A binder for the DUF6794 domain-containing protein of Paenibacillus hunanensis faces a mixed surface. It has to cover exposed aromatic and aliphatic side chains while accommodating the charged groups, mostly acidic, that lie among them. Burying hydrocarbon is generally favorable, but burying a charge without a partner is costly.

Target sequence: MEKEKIVIDSLNELIDYILEHDLDEATKEKLREMDNTIGLHFSLGMYIRNHYELSDQIRVPNLLLEFKISWIKDEVERSGGNYKDALDSYEFWYPILTLDDEISDHITKKIWKKVRTE

The starting design is a two-helix minibinder of 69 residues: MNKELQLEMAEGFLERLEEKMDYMKENEKDFNGLPFDQYDEYKDDMEQLEEKYERVKDFRDRLIEELKG

Predicted starting complex, target first:
């Protein structure tokens, strides 16, 4: 009940903020050496979930919209299906999968990719 | 709702959840050296993953029954 979460209502701005504010160069070097992001769920991902608002529709409506659009596009590309089926899937799965987990995993993967290409 | 698509998605989610749980079992106290501690929270996080895994698995099993009889 204690800590107030930081609100940044843009997925891209949040990713850049974390890169600049939360990650020192030693941490970035460790990220560059990683072959995948599975372990980040329990480390950087947990930090992000605890310190940033990811899923409150009132506080981060644009972040949530960006994530939803990205998720649907990725699903259409993966499945070869159409937007309507992907949208229906999003609406079904997001309450089951814990949106904070899915968004933080998405963010950590984006951060990992950005650090590896800098 | 496209049940075949949902089954395919459920299988993918189960696979990714299994990867996370397996990673935790193999690396219980060594999370890639990032500066963010996993005090007592890792047990709660693992329990949440296990519960989510069971929910998705139950849904997958139901879909299989509905599609194949």

None of these binders has been made or tested, so all structures and binding effects are computed predictions. Each mutant is built on and compared with the template, the best design so far.

## Mutant 1: M9V

Met9, on the binder's first helix, lies against target Trp71, Glu75, Ser89 and Trp93. With M9V, predicted binding is reduced. The mutant cannot be placed reliably on the target, so its contacts are unknown, though valine may be too short to span these residues.

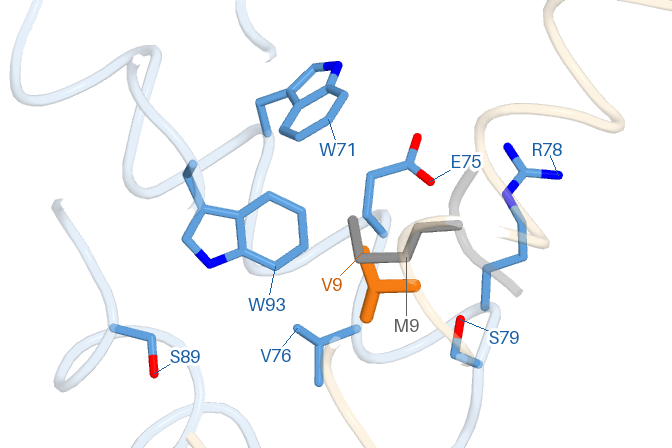
M9V near target Trp71, Glu75 and Trp93, with the old side chain gray, the new one orange and target residues blue. These views use one predicted model apiece and draw its polar contacts as dashes; the text follows the consensus of the predictions, so the two can differ.

## Mutant 2: F59V

F59V shrinks a second-helix residue that touches target Phe92 and Trp93. The predicted effect is strongly positive, and this becomes the template. Val59 keeps both contacts and adds target Ile96, suggesting that a compact side chain fits this patch better than another ring.

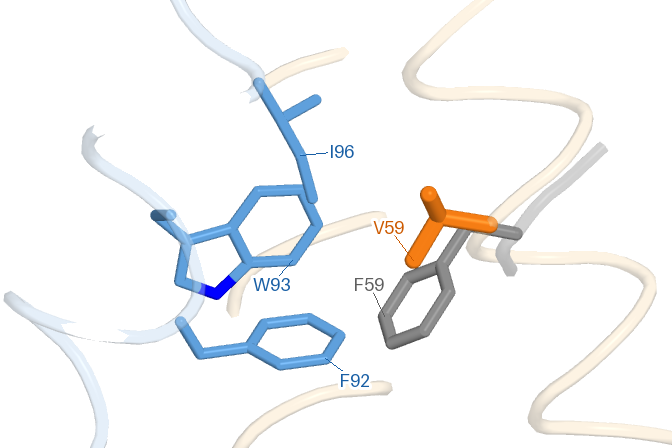
F59V beside target Phe92, Trp93 and Ile96.

## Mutant 3: M24F+K52E

Binder Met24 touches target Phe42, while Lys52 meets target Leu97 and Thr98 and forms salt bridges with target Asp101 and Glu102. The mutant is predicted to bind better, and both edits are kept.

Phe24 stays on target Phe42. Glu52 hydrogen-bonds to the side chain and backbone of target Thr98, despite the nearby acids. Ring packing or these bonds may outweigh the repulsion, but neither edit is tried alone.

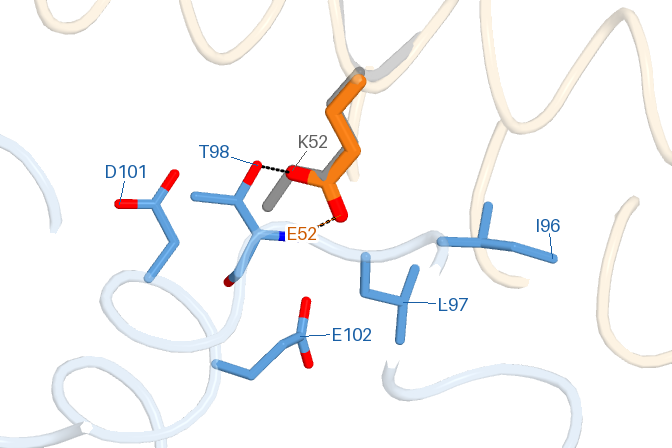
K52E among target Thr98, Asp101 and Glu102.

## Mutant 4: L5Y+Y42I+D45A+Q48K

Binder Leu5 and Gln48 only graze the target. Tyr42 touches target Phe42 and Met46, and Asp45 touches that methionine and pairs with target Arg49. Predicted binding is improved, so all four edits enter the template.

Tyr5 hydrogen-bonds to target Glu75 and rests on Asp85, while Ala45 trades the salt bridge for contact with target Phe42. Ile42 keeps the same partners, and Lys48 remains peripheral. The new bond and packing plausibly help, though the credit cannot be divided.

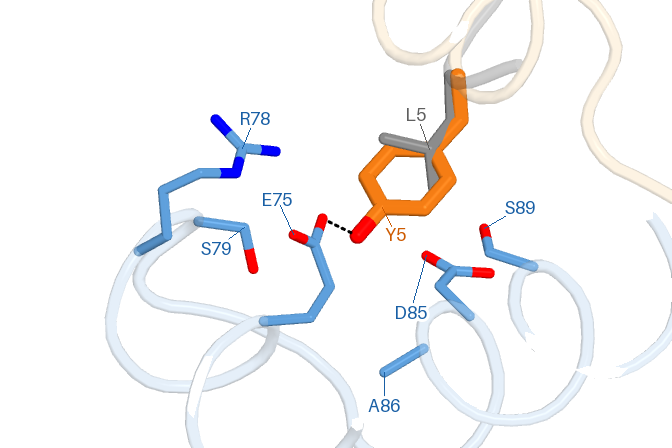
L5Y near target Glu75 and Asp85.

## Mutant 5: N32K+E41Q

Binder Asn32 has no lasting target contact, and Glu41 touches target Met46. The predicted effect is positive, and both edits carry forward. Lys32 is likewise free and Gln41 meets the same methionine, so contacts do not explain the gain. A less negative binder may suit this acidic target.

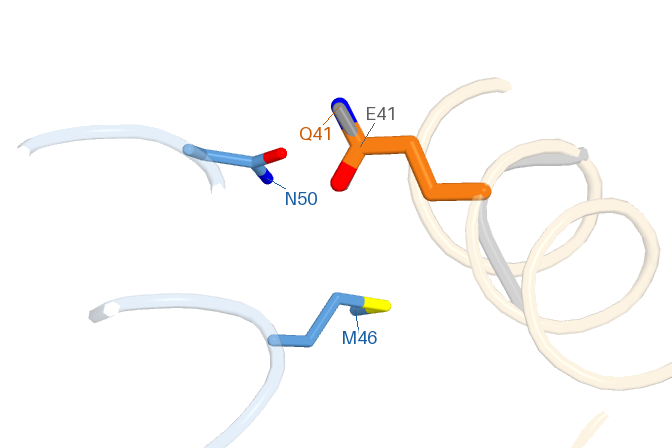
E41Q beside target Met46 and Asn50.

## Mutant 6: Y23F+R55F

Binder Tyr23 covers target Ile38, Gly39 and Phe42, and Arg55 lies on target Ile96. Predicted binding is essentially unchanged, and the template stays. Phe23 loses target Ile38 while Phe55 adds target Pro95, changes that may be minor or may cancel.

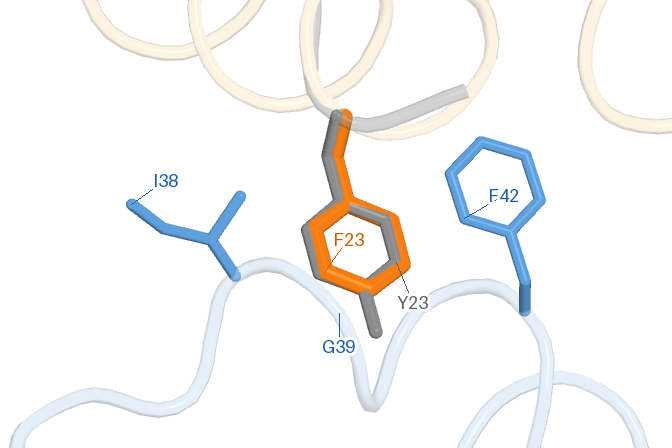
Y23F against target Ile38, Gly39 and Phe42.

## Mutant 7: L49Y

Binder Leu49 sits against target His41 and Phe42. L49Y is predicted to bind far worse and is dropped. Tyr49 retains only Phe42, and binder Ala45 loses its contact with that ring. The larger side chain probably disturbs the seating of the second helix.

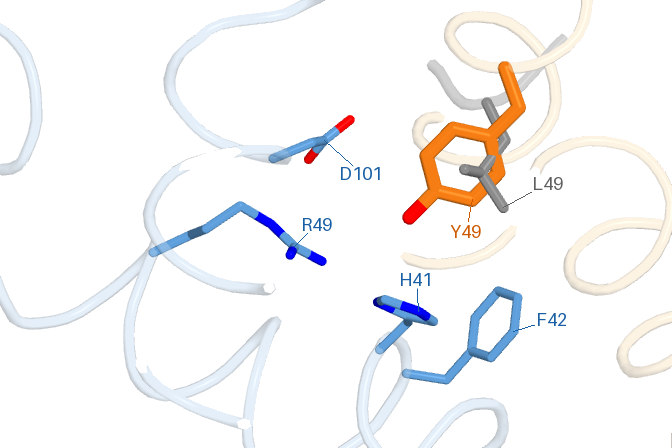
L49Y near target His41, Phe42, Arg49 and Asp101.

## Mutant 8: E8D+E19Y

Binder Glu8 has no stable partner in the template, while Glu19 touches target Ile38. The predicted effect is neutral, so neither edit is kept. Asp8 remains unengaged and Tyr19 meets the same isoleucine, suggesting that the ring adds little.

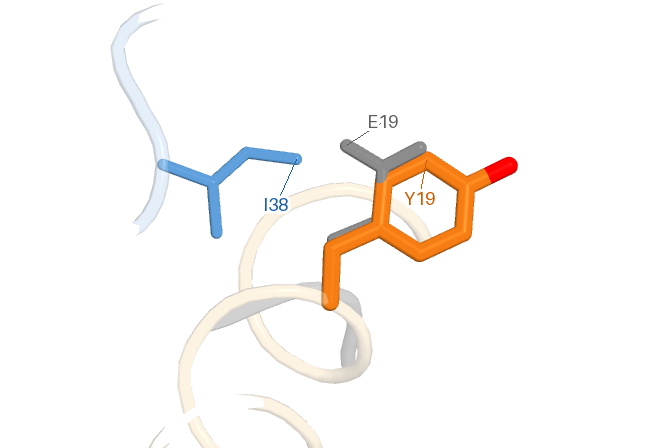
E19Y beside target Ile38.

## Mutant 9: Q41K+V56I

Binder Gln41 contacts target Met46, and Val56 contacts target Trp93 and Ile96. This mutant is predicted to bind about as well as the template, which stays. Both replacements keep the same partners, so position 56 seems to tolerate an extra carbon.

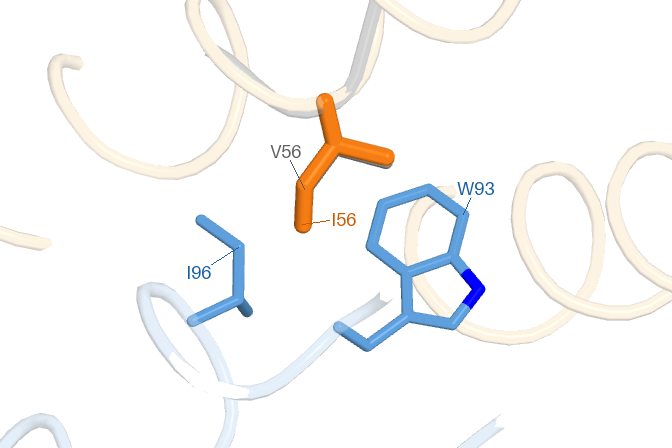
V56I against target Trp93 and Ile96.

## Mutant 10: M9K+I42F

Binder Met9 lies on target Trp71, Glu75 and Trp93, and Ile42 on target Phe42 and Met46. Predicted binding is reduced, and the edits are discarded. Lys9 forms a salt bridge with target Glu75 but loses Trp71 and approaches the positive Arg78. The new ring at binder position 42 keeps the old contacts, making lysine the likelier, though unproven, cause.

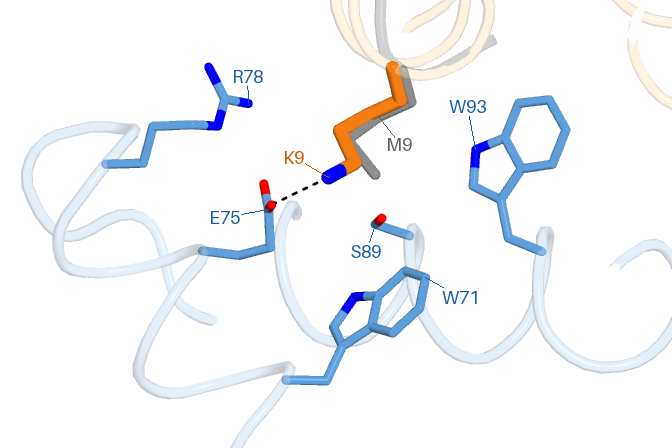
M9K among target Trp71, Glu75, Arg78 and Trp93.

## Mutant 11: A10M

A10M lengthens a small binder residue facing target Trp93. The predicted effect is negative, so alanine stays. Met10 additionally reaches target Phe92, but binder Phe13 and Glu52 both lose target Ile96. Extra bulk here seems to displace packing elsewhere.

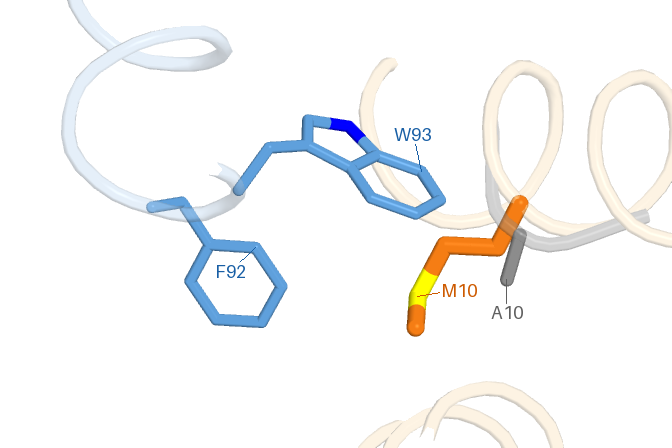
A10M beside target Phe92 and Trp93.

## Mutant 12: I42Y+E52K

These edits restore two starting residues. Binder Ile42 touches target Phe42 and Met46, while Glu52 touches target Ile96, Leu99 and Glu102. The mutant is predicted to bind worse and is set aside.

Tyr42 keeps the same partners. Lys52 regains salt bridges to target Asp101 and Glu102 but leaves Leu99, and binder Val56 loses target Ile96. Charge pairing apparently does not make up for the other changes.

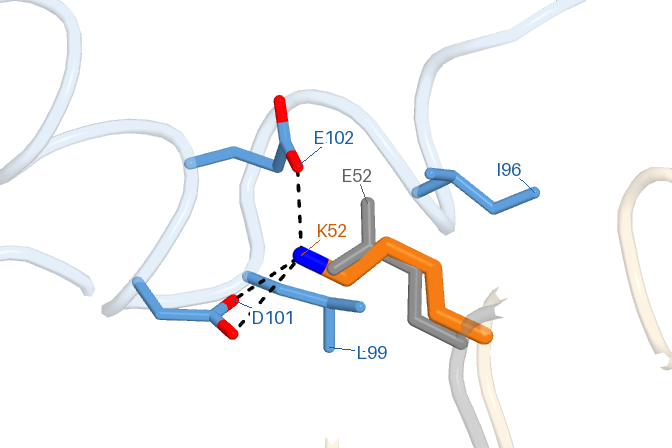
E52K near target Ile96, Leu99, Asp101 and Glu102.

## Mutant 13: Y5F+Y23W+Q41L+L49F

Binder Tyr5 hydrogen-bonds to target Glu75, while Tyr23, Gln41 and Leu49 cover the target helix from Ile38 to Met46. Predicted binding is greatly reduced, and the template stands.

Phe5 cannot make the hydrogen bond, while Trp23 and Leu41 keep their partners. Binder positions 42, 45 and 49 all lose target Phe42. As with L49Y, a ring at 49 may be responsible, although four edits act together.

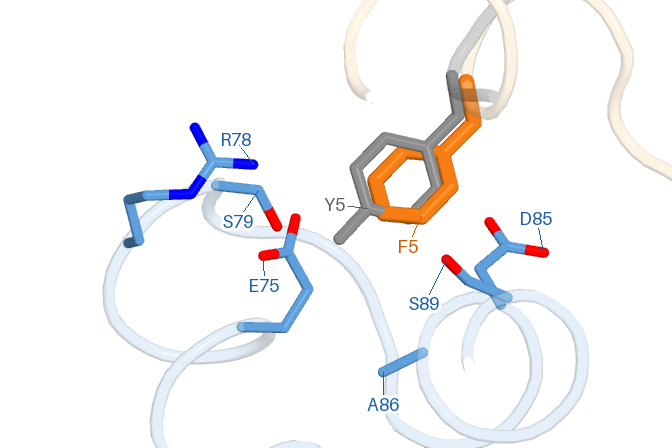
Y5F near target Glu75, Ser79 and Asp85.

## Mutant 14: Y5H+L49I

Binder Tyr5 engages target Glu75 and Asp85, and Leu49 touches target His41 and Phe42. Predicted binding is about the same, and neither edit is adopted. Ile49 preserves both contacts, while His5 only brushes the surface, suggesting that the tyrosine's hydrogen bond is dispensable.

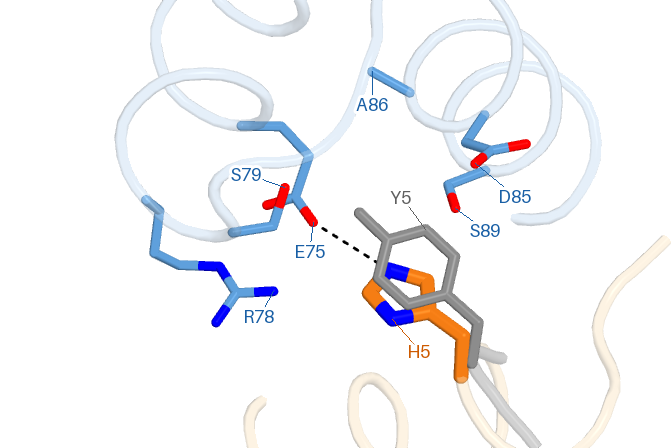
Y5H near target Glu75, Arg78 and Ser89.

## Mutant 15: E19R+L49I

Binder Glu19 rests on target Ile38, and Leu49 on target His41 and Phe42. The predicted effect is neutral, leaving the template in place. Both new residues keep those contacts. Isoleucine again appears acceptable at 49, probably because it matches leucine in size and hydrophobicity.

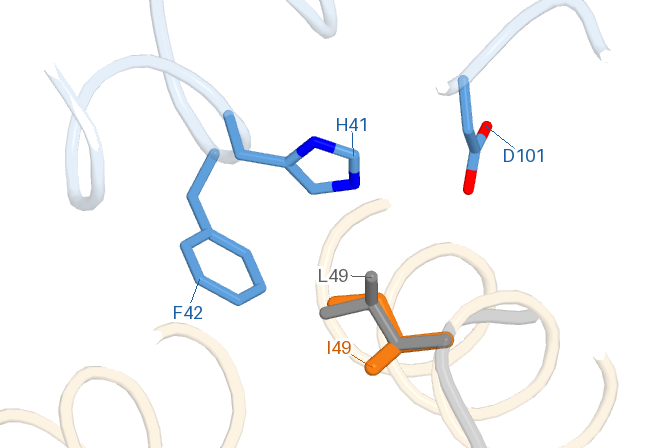
L49I near target His41, Phe42 and Asp101.

## Mutant 16: E4K+Y5K+Q6K+M9K

Binder Glu4 has no regular partner, Tyr5 bonds to target Glu75, Gln6 bonds to target Ser89 and Trp93, and Met9 spans target Trp71, Glu75 and Trp93. With four lysines, predicted binding is reduced, and none is kept.

Lys4 stays free, while Lys5 and Lys9 pair with target Asp85 and Glu75, respectively. However, Lys6 loses both hydrogen bonds, and Lys9 leaves target Trp71 and nears Arg78. These costs probably outweigh the salt bridges.

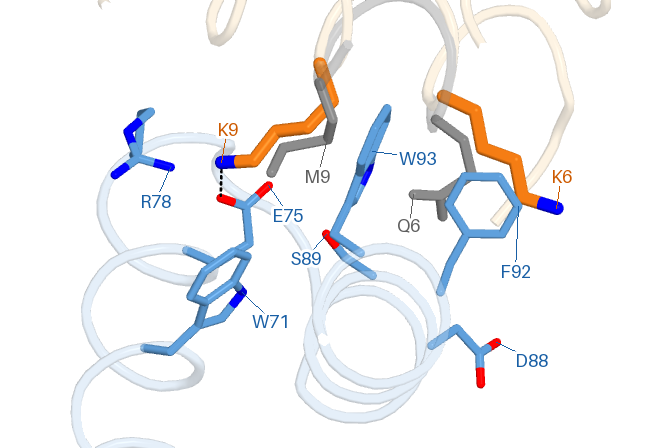
M9K and Q6K near target Trp71, Glu75, Ser89 and Trp93.

## Mutant 17: Y5R+L17E+K48Y+E52D

Binder Tyr5 meets target Glu75 and Asp85, Leu17 and Lys48 skim the surface, and Glu52 touches target Ile96, Leu99 and Glu102. The predicted effect is negative, so the template is retained.

Arg5 pairs with target Glu75 but lies near Arg78, and Tyr48 remains marginal. Glu17 brings another acid toward target Glu102, while Asp52 shifts to target Thr98. Repulsion and lost packing may both contribute.

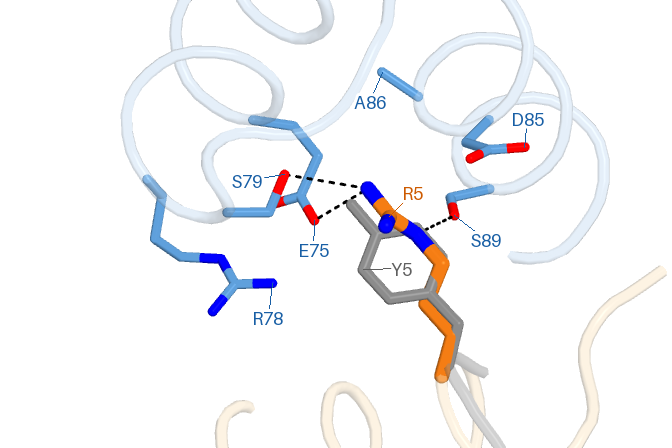
Y5R among target Glu75, Arg78, Ser79 and Asp85.

## Mutant 18: F13I+L49F

Binder Phe13 spans target Trp93, Ile96 and Leu97, while Leu49 meets target His41 and Phe42. The mutant is predicted to bind far worse and is not kept. Ile13 reaches only target Trp93. Phe49 keeps both partners, but binder Ala45 loses target Phe42. Too little bulk at 13, too much at 49, or both could explain the drop.

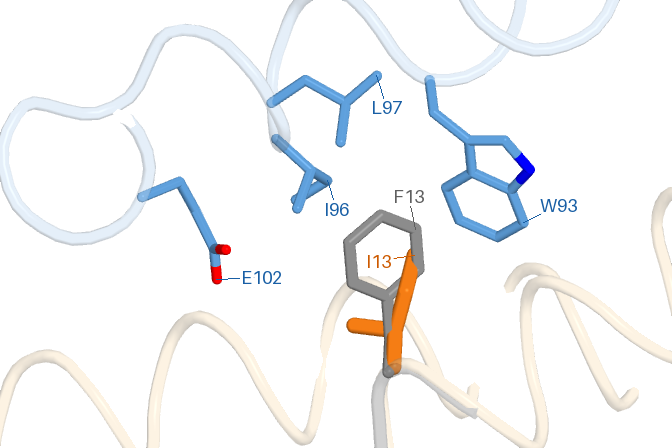
F13I near target Trp93, Ile96 and Leu97.

## The final design

The best design is mutant 5, which carries L5Y+M24F+N32K+E41Q+Y42I+D45A+Q48K+K52E+F59V. It is predicted to bind far better than the start, with a confidently modelled interface.

Final sequence: MNKEYQLEMAEGFLERLEEKMDYFKENEKDFKGLPFDQYDQIKDAMEKLEEEYERVKDVRDRLIEELKG

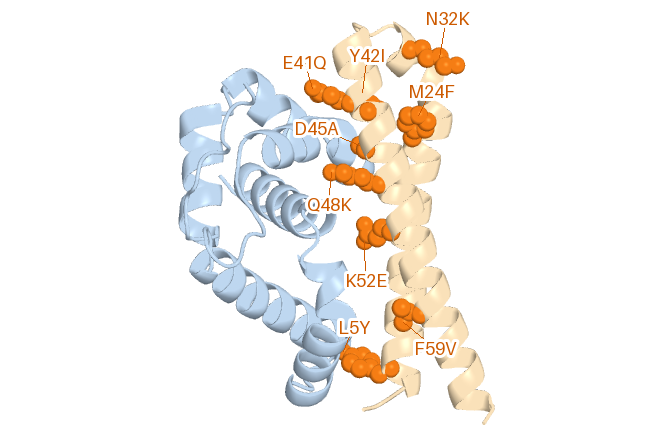
The final complex, with the target pale blue, the binder pale orange and side chains that differ from the start as orange spheres.

## What this target wants

The predictions favor closely fitted hydrophobic side chains on two patches. Around target Phe92, Trp93 and Ile96, they favor long, uncharged Met9, small Ala10, aromatic Phe13, valine or isoleucine at 56 and compact Val59, with binder Gln6 supplying hydrogen bonds. Around target His41 and Phe42, they favor leucine or isoleucine at binder position 49, supported by rings at 23 and 24 and by Ile42 and Ala45, although these supporting residues are never varied alone.

Charge pairing is a weaker guide, since designs with glutamate at binder position 52 are twice predicted to outperform those with lysine, each time alongside another edit. Binder positions 8, 19 and 41 appear tolerant. The predictions argue against valine or lysine at 9, methionine at 10 and trading packing for salt bridges. Above all, they disfavor an aromatic ring at 49, which appears in every mutant with a large predicted loss.